Interviewer: The target is a bacterial YdhG-like domain-containing protein.

Target sequence: MPYEAKTKPTPVSPQAFIDSVDHPGRREDAQALLALLTEATGEPPVMWGPSIIGFGKYSYRYDSGCSGEWFLVGFSPRKANLVLYMAAYDDGRDAFLARLGKHKTGKGCIYLNRLADVDTGVIAEMAKWSMKTLKERHPD

Starting minibinder: HRPLTEEEEFQRDAQQIINYFEDLKKKGKLTEEIVYTYVTLIAADYDVDFDEFEKRIDKEFLQ

Structure prediction before any mutation:
């Protein structure tokens, strides 16, 4: 049985979620990312699960019988870090990362300590690139 | 009574993903896109340290 994602769109307000973040640094950075990514993507922000703010949506479907929906770009102010969710493939991601500033990479995300550690213009470029890449792979 | 901790739930689900990848690999149906999709999904579902899981995924299912 394929793993079923627990993270789904919710009707919770992204602004209400950000206002509820206890850590002042995470709250400040989340507020800035909300504005940055809304402008960069042209998509309205939507809560996904308890803590992810996502922009855009695509469908995935594999011959194995698994399918679902996911956001094109997103972020989450998490306990240990600030997480950016962008395209997982290495097609051009490394070039952005070389200009970004302090970060750590996962397979499908980028971990930041603070937004001030990075160039937010590069984040905007990466978001636009990620959306284009995912839309090309998932035209639904 | 013993509800699972977040780490224990993550380990259960991570193993489910690994078993699924092993099954697809045997059938010749595992692709990098499927691997990245599911690693991304579980990474969004849990706030835990993914380092060891991602190293295992690299070693066993990616080049």

Designer: All structures and binding effects discussed here are computed, not measured.

Interviewer: The first mutant is D13Q+Y36F+A44K. In the binder, Asp13 forms a salt bridge with target Lys6, Tyr36 lies against Ala88, Tyr89 and Lys107, and Ala44 meets Trp70. What happens?

Designer: Predicted affinity decreases, and no reliable binding arrangement emerges. Losing the salt bridge or crowding Trp70 with lysine could be responsible, but the effects cannot be separated.

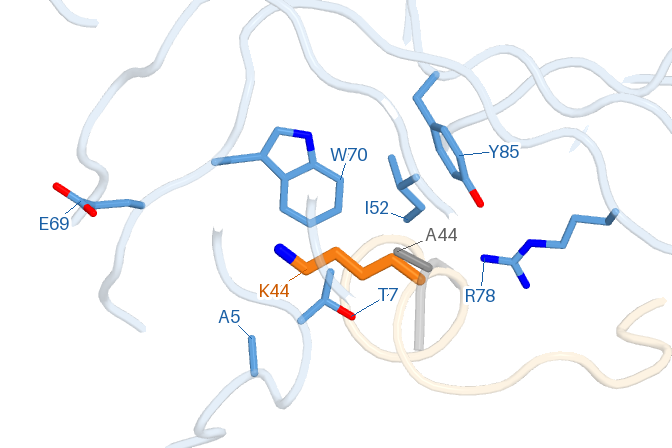
A44K near target Trp70 and Arg78, with the old side chain gray, the new one orange and target residues blue. Only one of the repeated predictions is pictured each time, with dashes for its possible hydrogen bonds; the description keeps to bonds found in a majority of the models.

Interviewer: What about L41F? Leu41, in the binder's second helix, touches target Tyr3, Ala5 and Trp70.

Designer: Predicted affinity increases, so this becomes the parent sequence. Phe41 keeps those partners and also reaches Tyr60. A broad ring probably fills this aromatic patch better than leucine does.

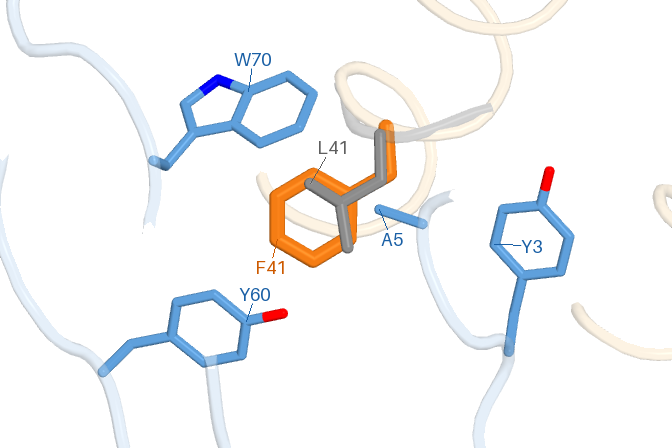
L41F among target Tyr3, Ala5, Tyr60 and Trp70.

Interviewer: And D13E+Q16A+D58L? Binder Asp13 and Asp58 pair with target Lys6 and Lys107, while Gln16 hydrogen-bonds to the backbone of Met1 and Pro2.

Designer: There is a large decrease in predicted affinity. Glu13 touches Tyr3 but loses the salt bridge despite keeping its charge, and neither Ala16 nor Leu58 holds a lasting contact. The combined polar losses are the likely cause.

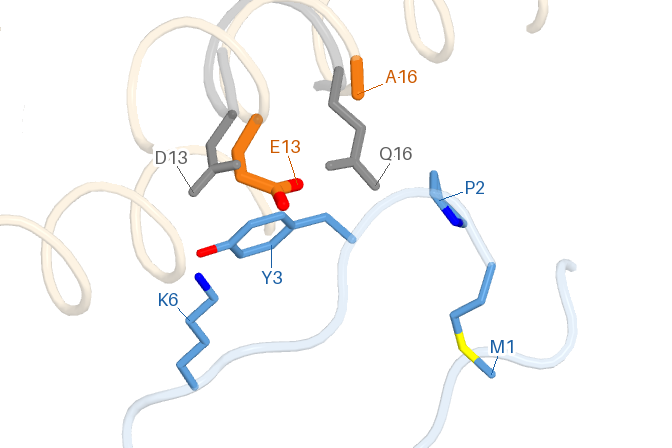
D13E and Q16A beside target Met1, Pro2, Tyr3 and Lys6.

Interviewer: Take Q16E+Y38A+V39L. Besides Gln16's backbone bonds, this involves binder Tyr38, against target Pro2, Tyr3 and Cys66, and Val39, against Lys107.

Designer: Predicted affinity decreases sharply, and the complex cannot be modelled with confidence. Glutamate lacks glutamine's hydrogen-bond donor and alanine lacks the ring, so either could contribute.

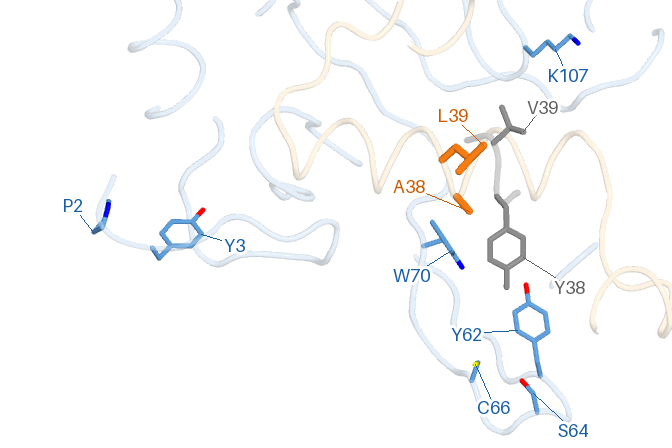
Y38A and V39L with target Pro2, Tyr3, Cys66 and Lys107.

Interviewer: How does Y38R+D45K fare? It replaces that same ring and binder Asp45, which hydrogen-bonds to target Tyr3, Thr7 and the backbone of Lys6 and Thr7.

Designer: Predicted affinity decreases greatly, with no dependable placement of the binder. Lysine cannot accept hydrogen bonds as aspartate does, and it brings positive charge near Lys6, though Arg38 may also hurt.

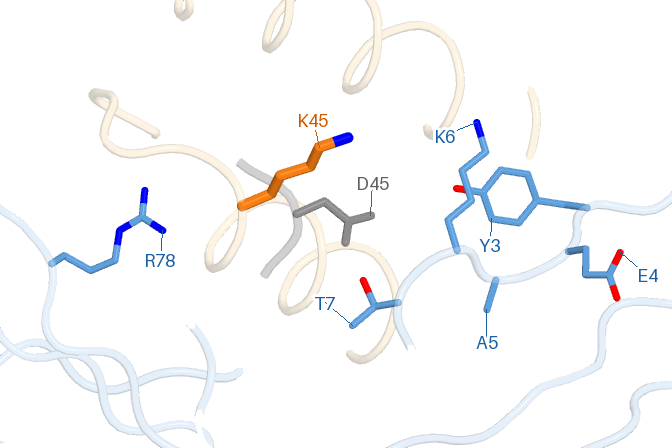
D45K beside target Tyr3, Lys6 and Thr7.

Interviewer: Consider E54K. Glu54, in the binder's third helix, touches target Gly106 and engages Lys107 through a salt bridge and a backbone hydrogen bond.

Designer: The reversal decreases predicted affinity. Lys54 finds no steady partner, which suggests that this lysine-bearing loop prefers an acid opposite it.

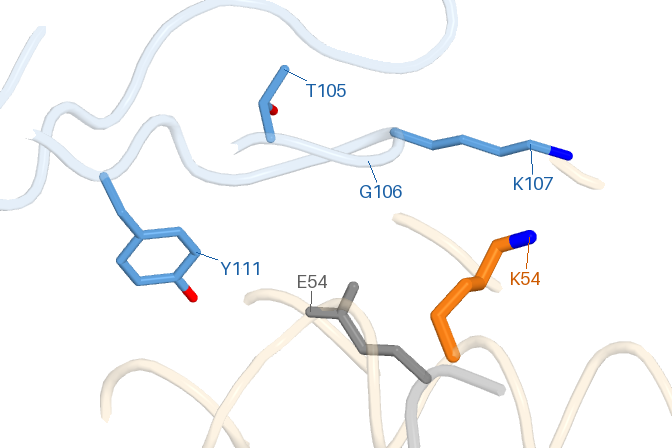
E54K near target Gly106 and Lys107.

Interviewer: What does A43I do? Binder Ala43 only grazes target Arg78 and Tyr85.

Designer: Predicted affinity is essentially unchanged, so the parent sequence stays. Ile43 reaches Cys109, while binder Glu54 trades its salt bridge for a hydrogen bond to Tyr111. Gains and losses may cancel.

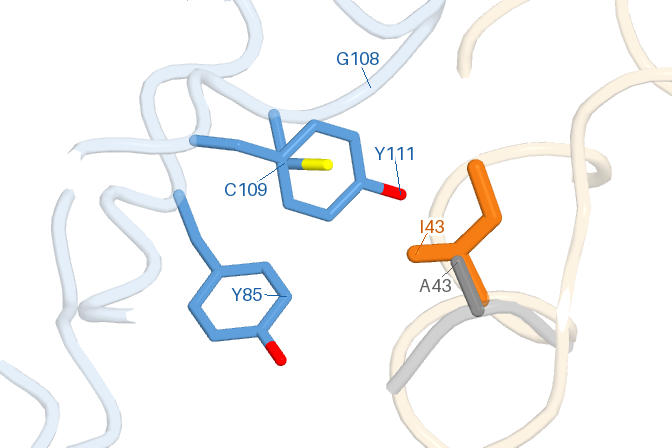
A43I near target Tyr85, Cys109 and Tyr111.

Interviewer: Then E6Y+A44Y? Binder Glu6 brushes target Lys79, and Ala44 touches Trp70 while its backbone bonds to Arg78.

Designer: Predicted affinity decreases. Tyr6 makes no lasting contact, but Tyr44 nestles among Ile52, Trp70, Phe71 and Tyr85 and bonds to the Gly108 backbone. The Arg78 bond and binder Glu54's salt bridge disappear, which may outweigh the extra packing.

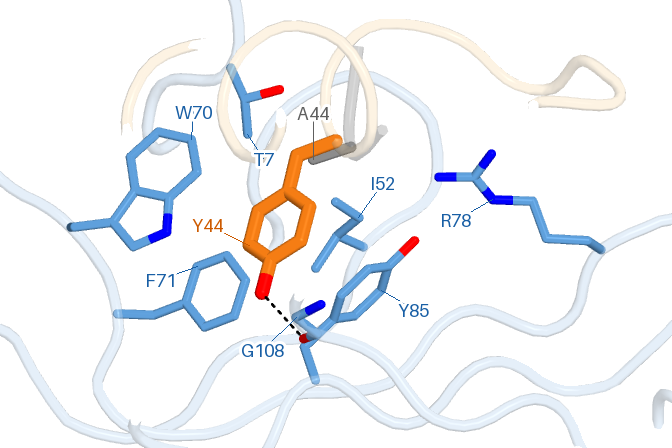
A44Y with target Ile52, Trp70, Phe71, Tyr85 and Gly108.

Interviewer: What of Y38A+V39M+I42W? In the binder, Tyr38 covers target Pro2, Tyr3 and Cys66, Val39 meets Lys107, and Ile42 meets Tyr3.

Designer: This mutant shows a decrease in predicted affinity. Met39 and Trp42 gain no new partners, Ala38 hardly reaches Tyr3, and binder Thr37 loses Tyr62. Larger neighbors apparently do not make up for the missing ring.

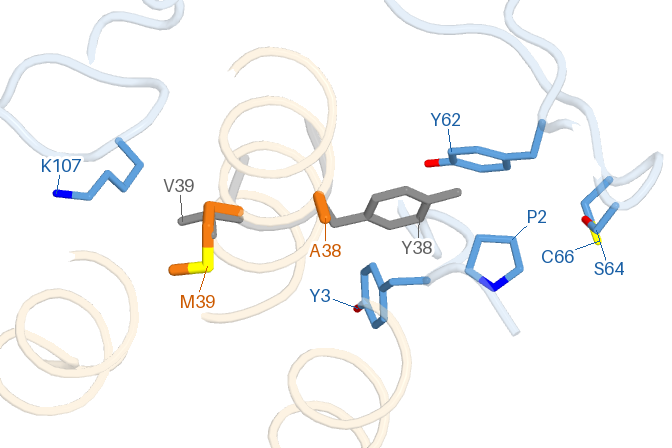
Y38A and V39M near target Pro2, Tyr3, Cys66 and Lys107.

Interviewer: And D13I alone? Asp13, in the binder's first helix, rests against target Tyr3 while pairing with Lys6.

Designer: Predicted affinity decreases. Ile13 retains Tyr3 but cannot form the salt bridge, and binder Gln16 and Tyr38 lose some packing. As with glutamate, touching Tyr3 without engaging Lys6 seems insufficient.

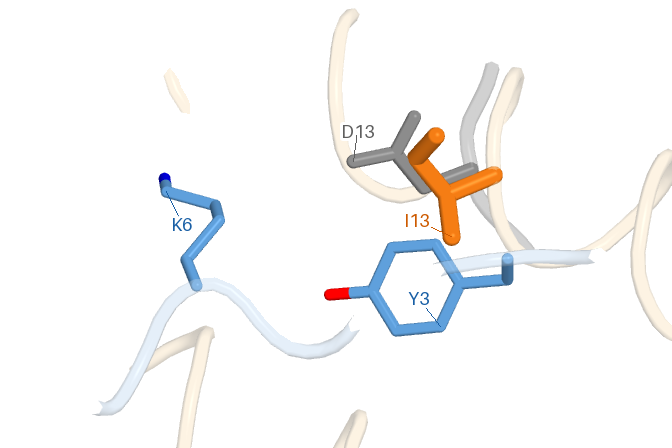
D13I beside target Tyr3 and Lys6.

Interviewer: How about Y38H+A43Q? Binder Tyr38 sits against target Pro2, Tyr3 and Cys66, and Ala43 is at the fringe of Arg78 and Tyr85.

Designer: The pair increases predicted affinity and is carried forward. His38 touches Tyr3 and hydrogen-bonds to Tyr62, taking over that partner from binder Thr37. Gln43 bonds to the Gly108 backbone, which isoleucine's side chain could not do. Either new bond may account for the gain.

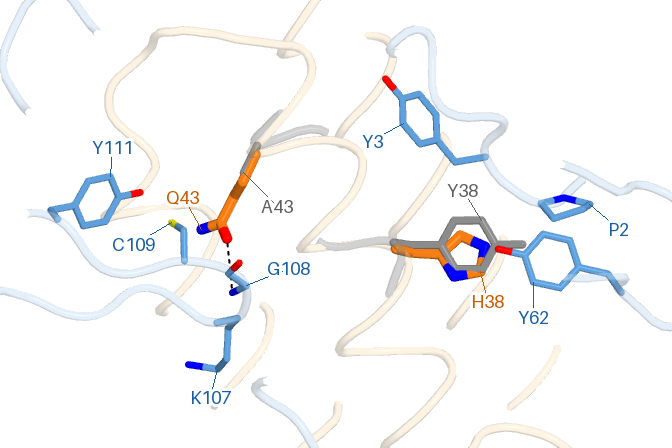
Y38H and A43Q with target Tyr3, Tyr62 and Gly108.

Interviewer: Next is Y20W+Y36L+F50L. Binder Tyr20 touches target Met1 and Pro2, Tyr36 meets Ala88, Tyr89 and Lys107, and Phe50 skims Tyr111.

Designer: Predicted affinity increases, making this the parent sequence. Trp20 spreads across Met1, Pro2, Tyr3 and Cys66, Leu36 keeps Tyr89 and Lys107, and Leu50 has no steady contact. The larger ring plausibly covers the target's N-terminus better, although it is not tested alone.

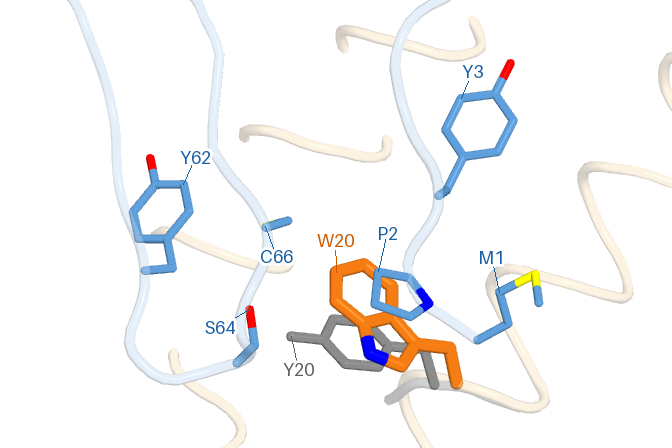
Y20W near target Met1, Pro2, Tyr3 and Cys66.

Interviewer: What happens with Q43Y? In the current parent sequence, Gln43 hydrogen-bonds to target Tyr85 and Tyr111, touches Cys109, and bonds through its backbone to Arg78.

Designer: Predicted affinity decreases steeply. Tyr43 lies against Gly106, Lys107 and Cys109, with those hydrogen bonds gone. A rigid ring probably cannot place its polar group where the flexible amide does.

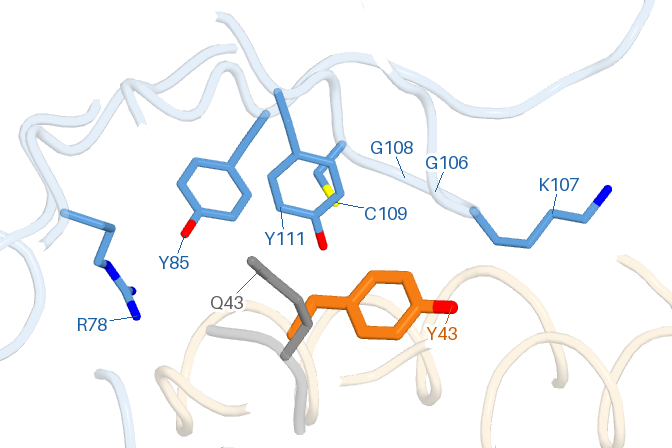
Q43Y among target Tyr85, Lys107, Cys109 and Tyr111.

Interviewer: And D45K+D47R+E54D? Binder Asp45 bonds to target Tyr3, Lys6 and Thr7, Asp47 lies against Arg78, and Glu54 holds the Lys107 backbone.

Designer: The decrease in predicted affinity is large, and no trustworthy complex forms in the model. Positive charges placed near Lys6 and Arg78 may be repelled, but the shortened acid could matter too.

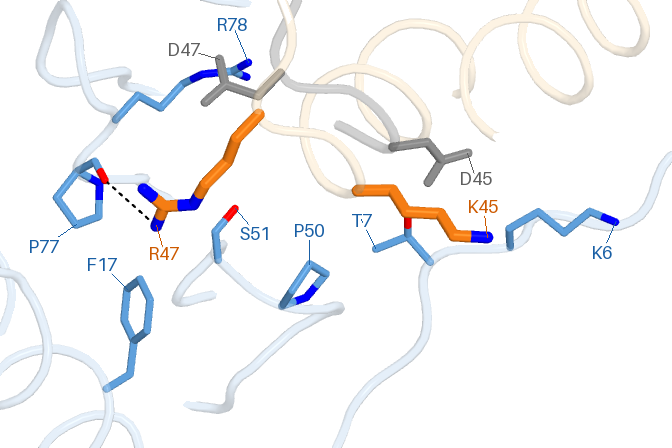
D45K and D47R near target Lys6, Thr7 and Arg78.

Interviewer: Consider I42Y+Y46N+E54D. Binder Ile42 touches target Tyr3, the Tyr46 backbone bonds to Arg78, and Glu54 meets Gly106 and bonds to the Lys107 backbone.

Designer: Predicted affinity decreases substantially. Tyr42 still meets Tyr3, but Asn46 loses the Arg78 bond, and Asp54 touches Lys107 without the backbone bond. Reach may matter at binder position 54 as well as charge, though the other substitutions cloud that reading.

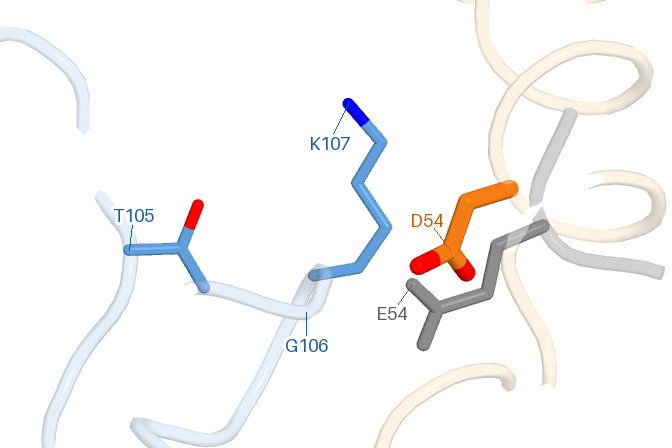
E54D beside target Thr105, Gly106 and Lys107.

Interviewer: What about W20F+Q43S? Binder Trp20 spans target Met1, Pro2, Tyr3 and Cys66, and Gln43 bonds to Tyr85 and Tyr111.

Designer: It brings a large decrease in predicted affinity. Phe20 keeps Met1 and Pro2 and meets Ser64, but gives up Tyr3 and Cys66, while Ser43 makes only glancing contacts. Both side chains may simply be too small.

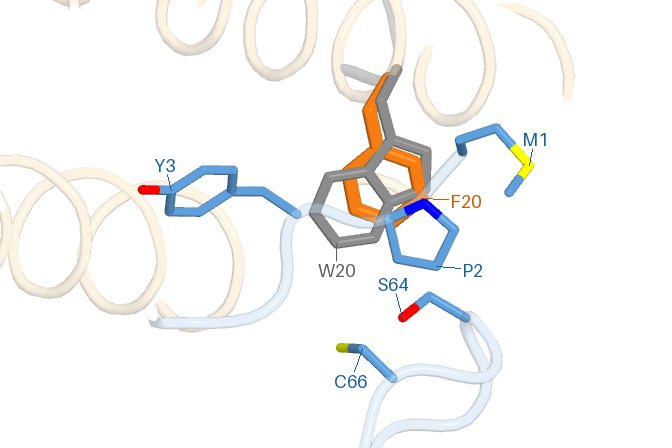
W20F with target Met1, Pro2, Tyr3, Ser64 and Cys66.

Interviewer: Which design comes out best overall?

Designer: The one carrying Y20W+Y36L+Y38H+L41F+A43Q+F50L. Its predicted affinity is far above the start's, and its interface is modelled with confidence.

Final sequence: HRPLTEEEEFQRDAQQIINWFEDLKKKGKLTEEIVLTHVTFIQADYDVDLDEFEKRIDKEFLQ

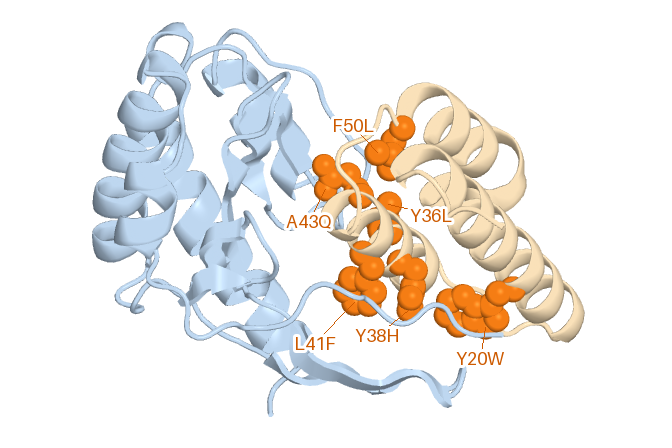
The whole final complex, with the target pale blue, the binder pale orange and side chains that differ from the start as orange spheres.

Interviewer: What does this target want from a binder?

Designer: The predictions favor aromatic cover around its N-terminus: binder Phe41 against target Tyr3, Tyr60 and Trp70, and probably Trp20 over Met1 to Tyr3. They also favor well-placed polar groups, with binder Gln43 reaching Tyr85 and Tyr111, Gln16 meeting the N-terminal backbone, Asp45 bonding to Tyr3 and Thr7, and His38 beside Tyr62. Acids suit the target's lysines, with binder Asp13 facing Lys6, and Glu54 and Asp58 facing Lys107.

They disfavor isoleucine at binder position 13, tyrosine at 43 and lysine at 54. On weaker evidence, from combined substitutions, they also disfavor alanine at 38, bulk at 44, positive charge at 45 or 47, and changing the length of the acids at 13 and 54.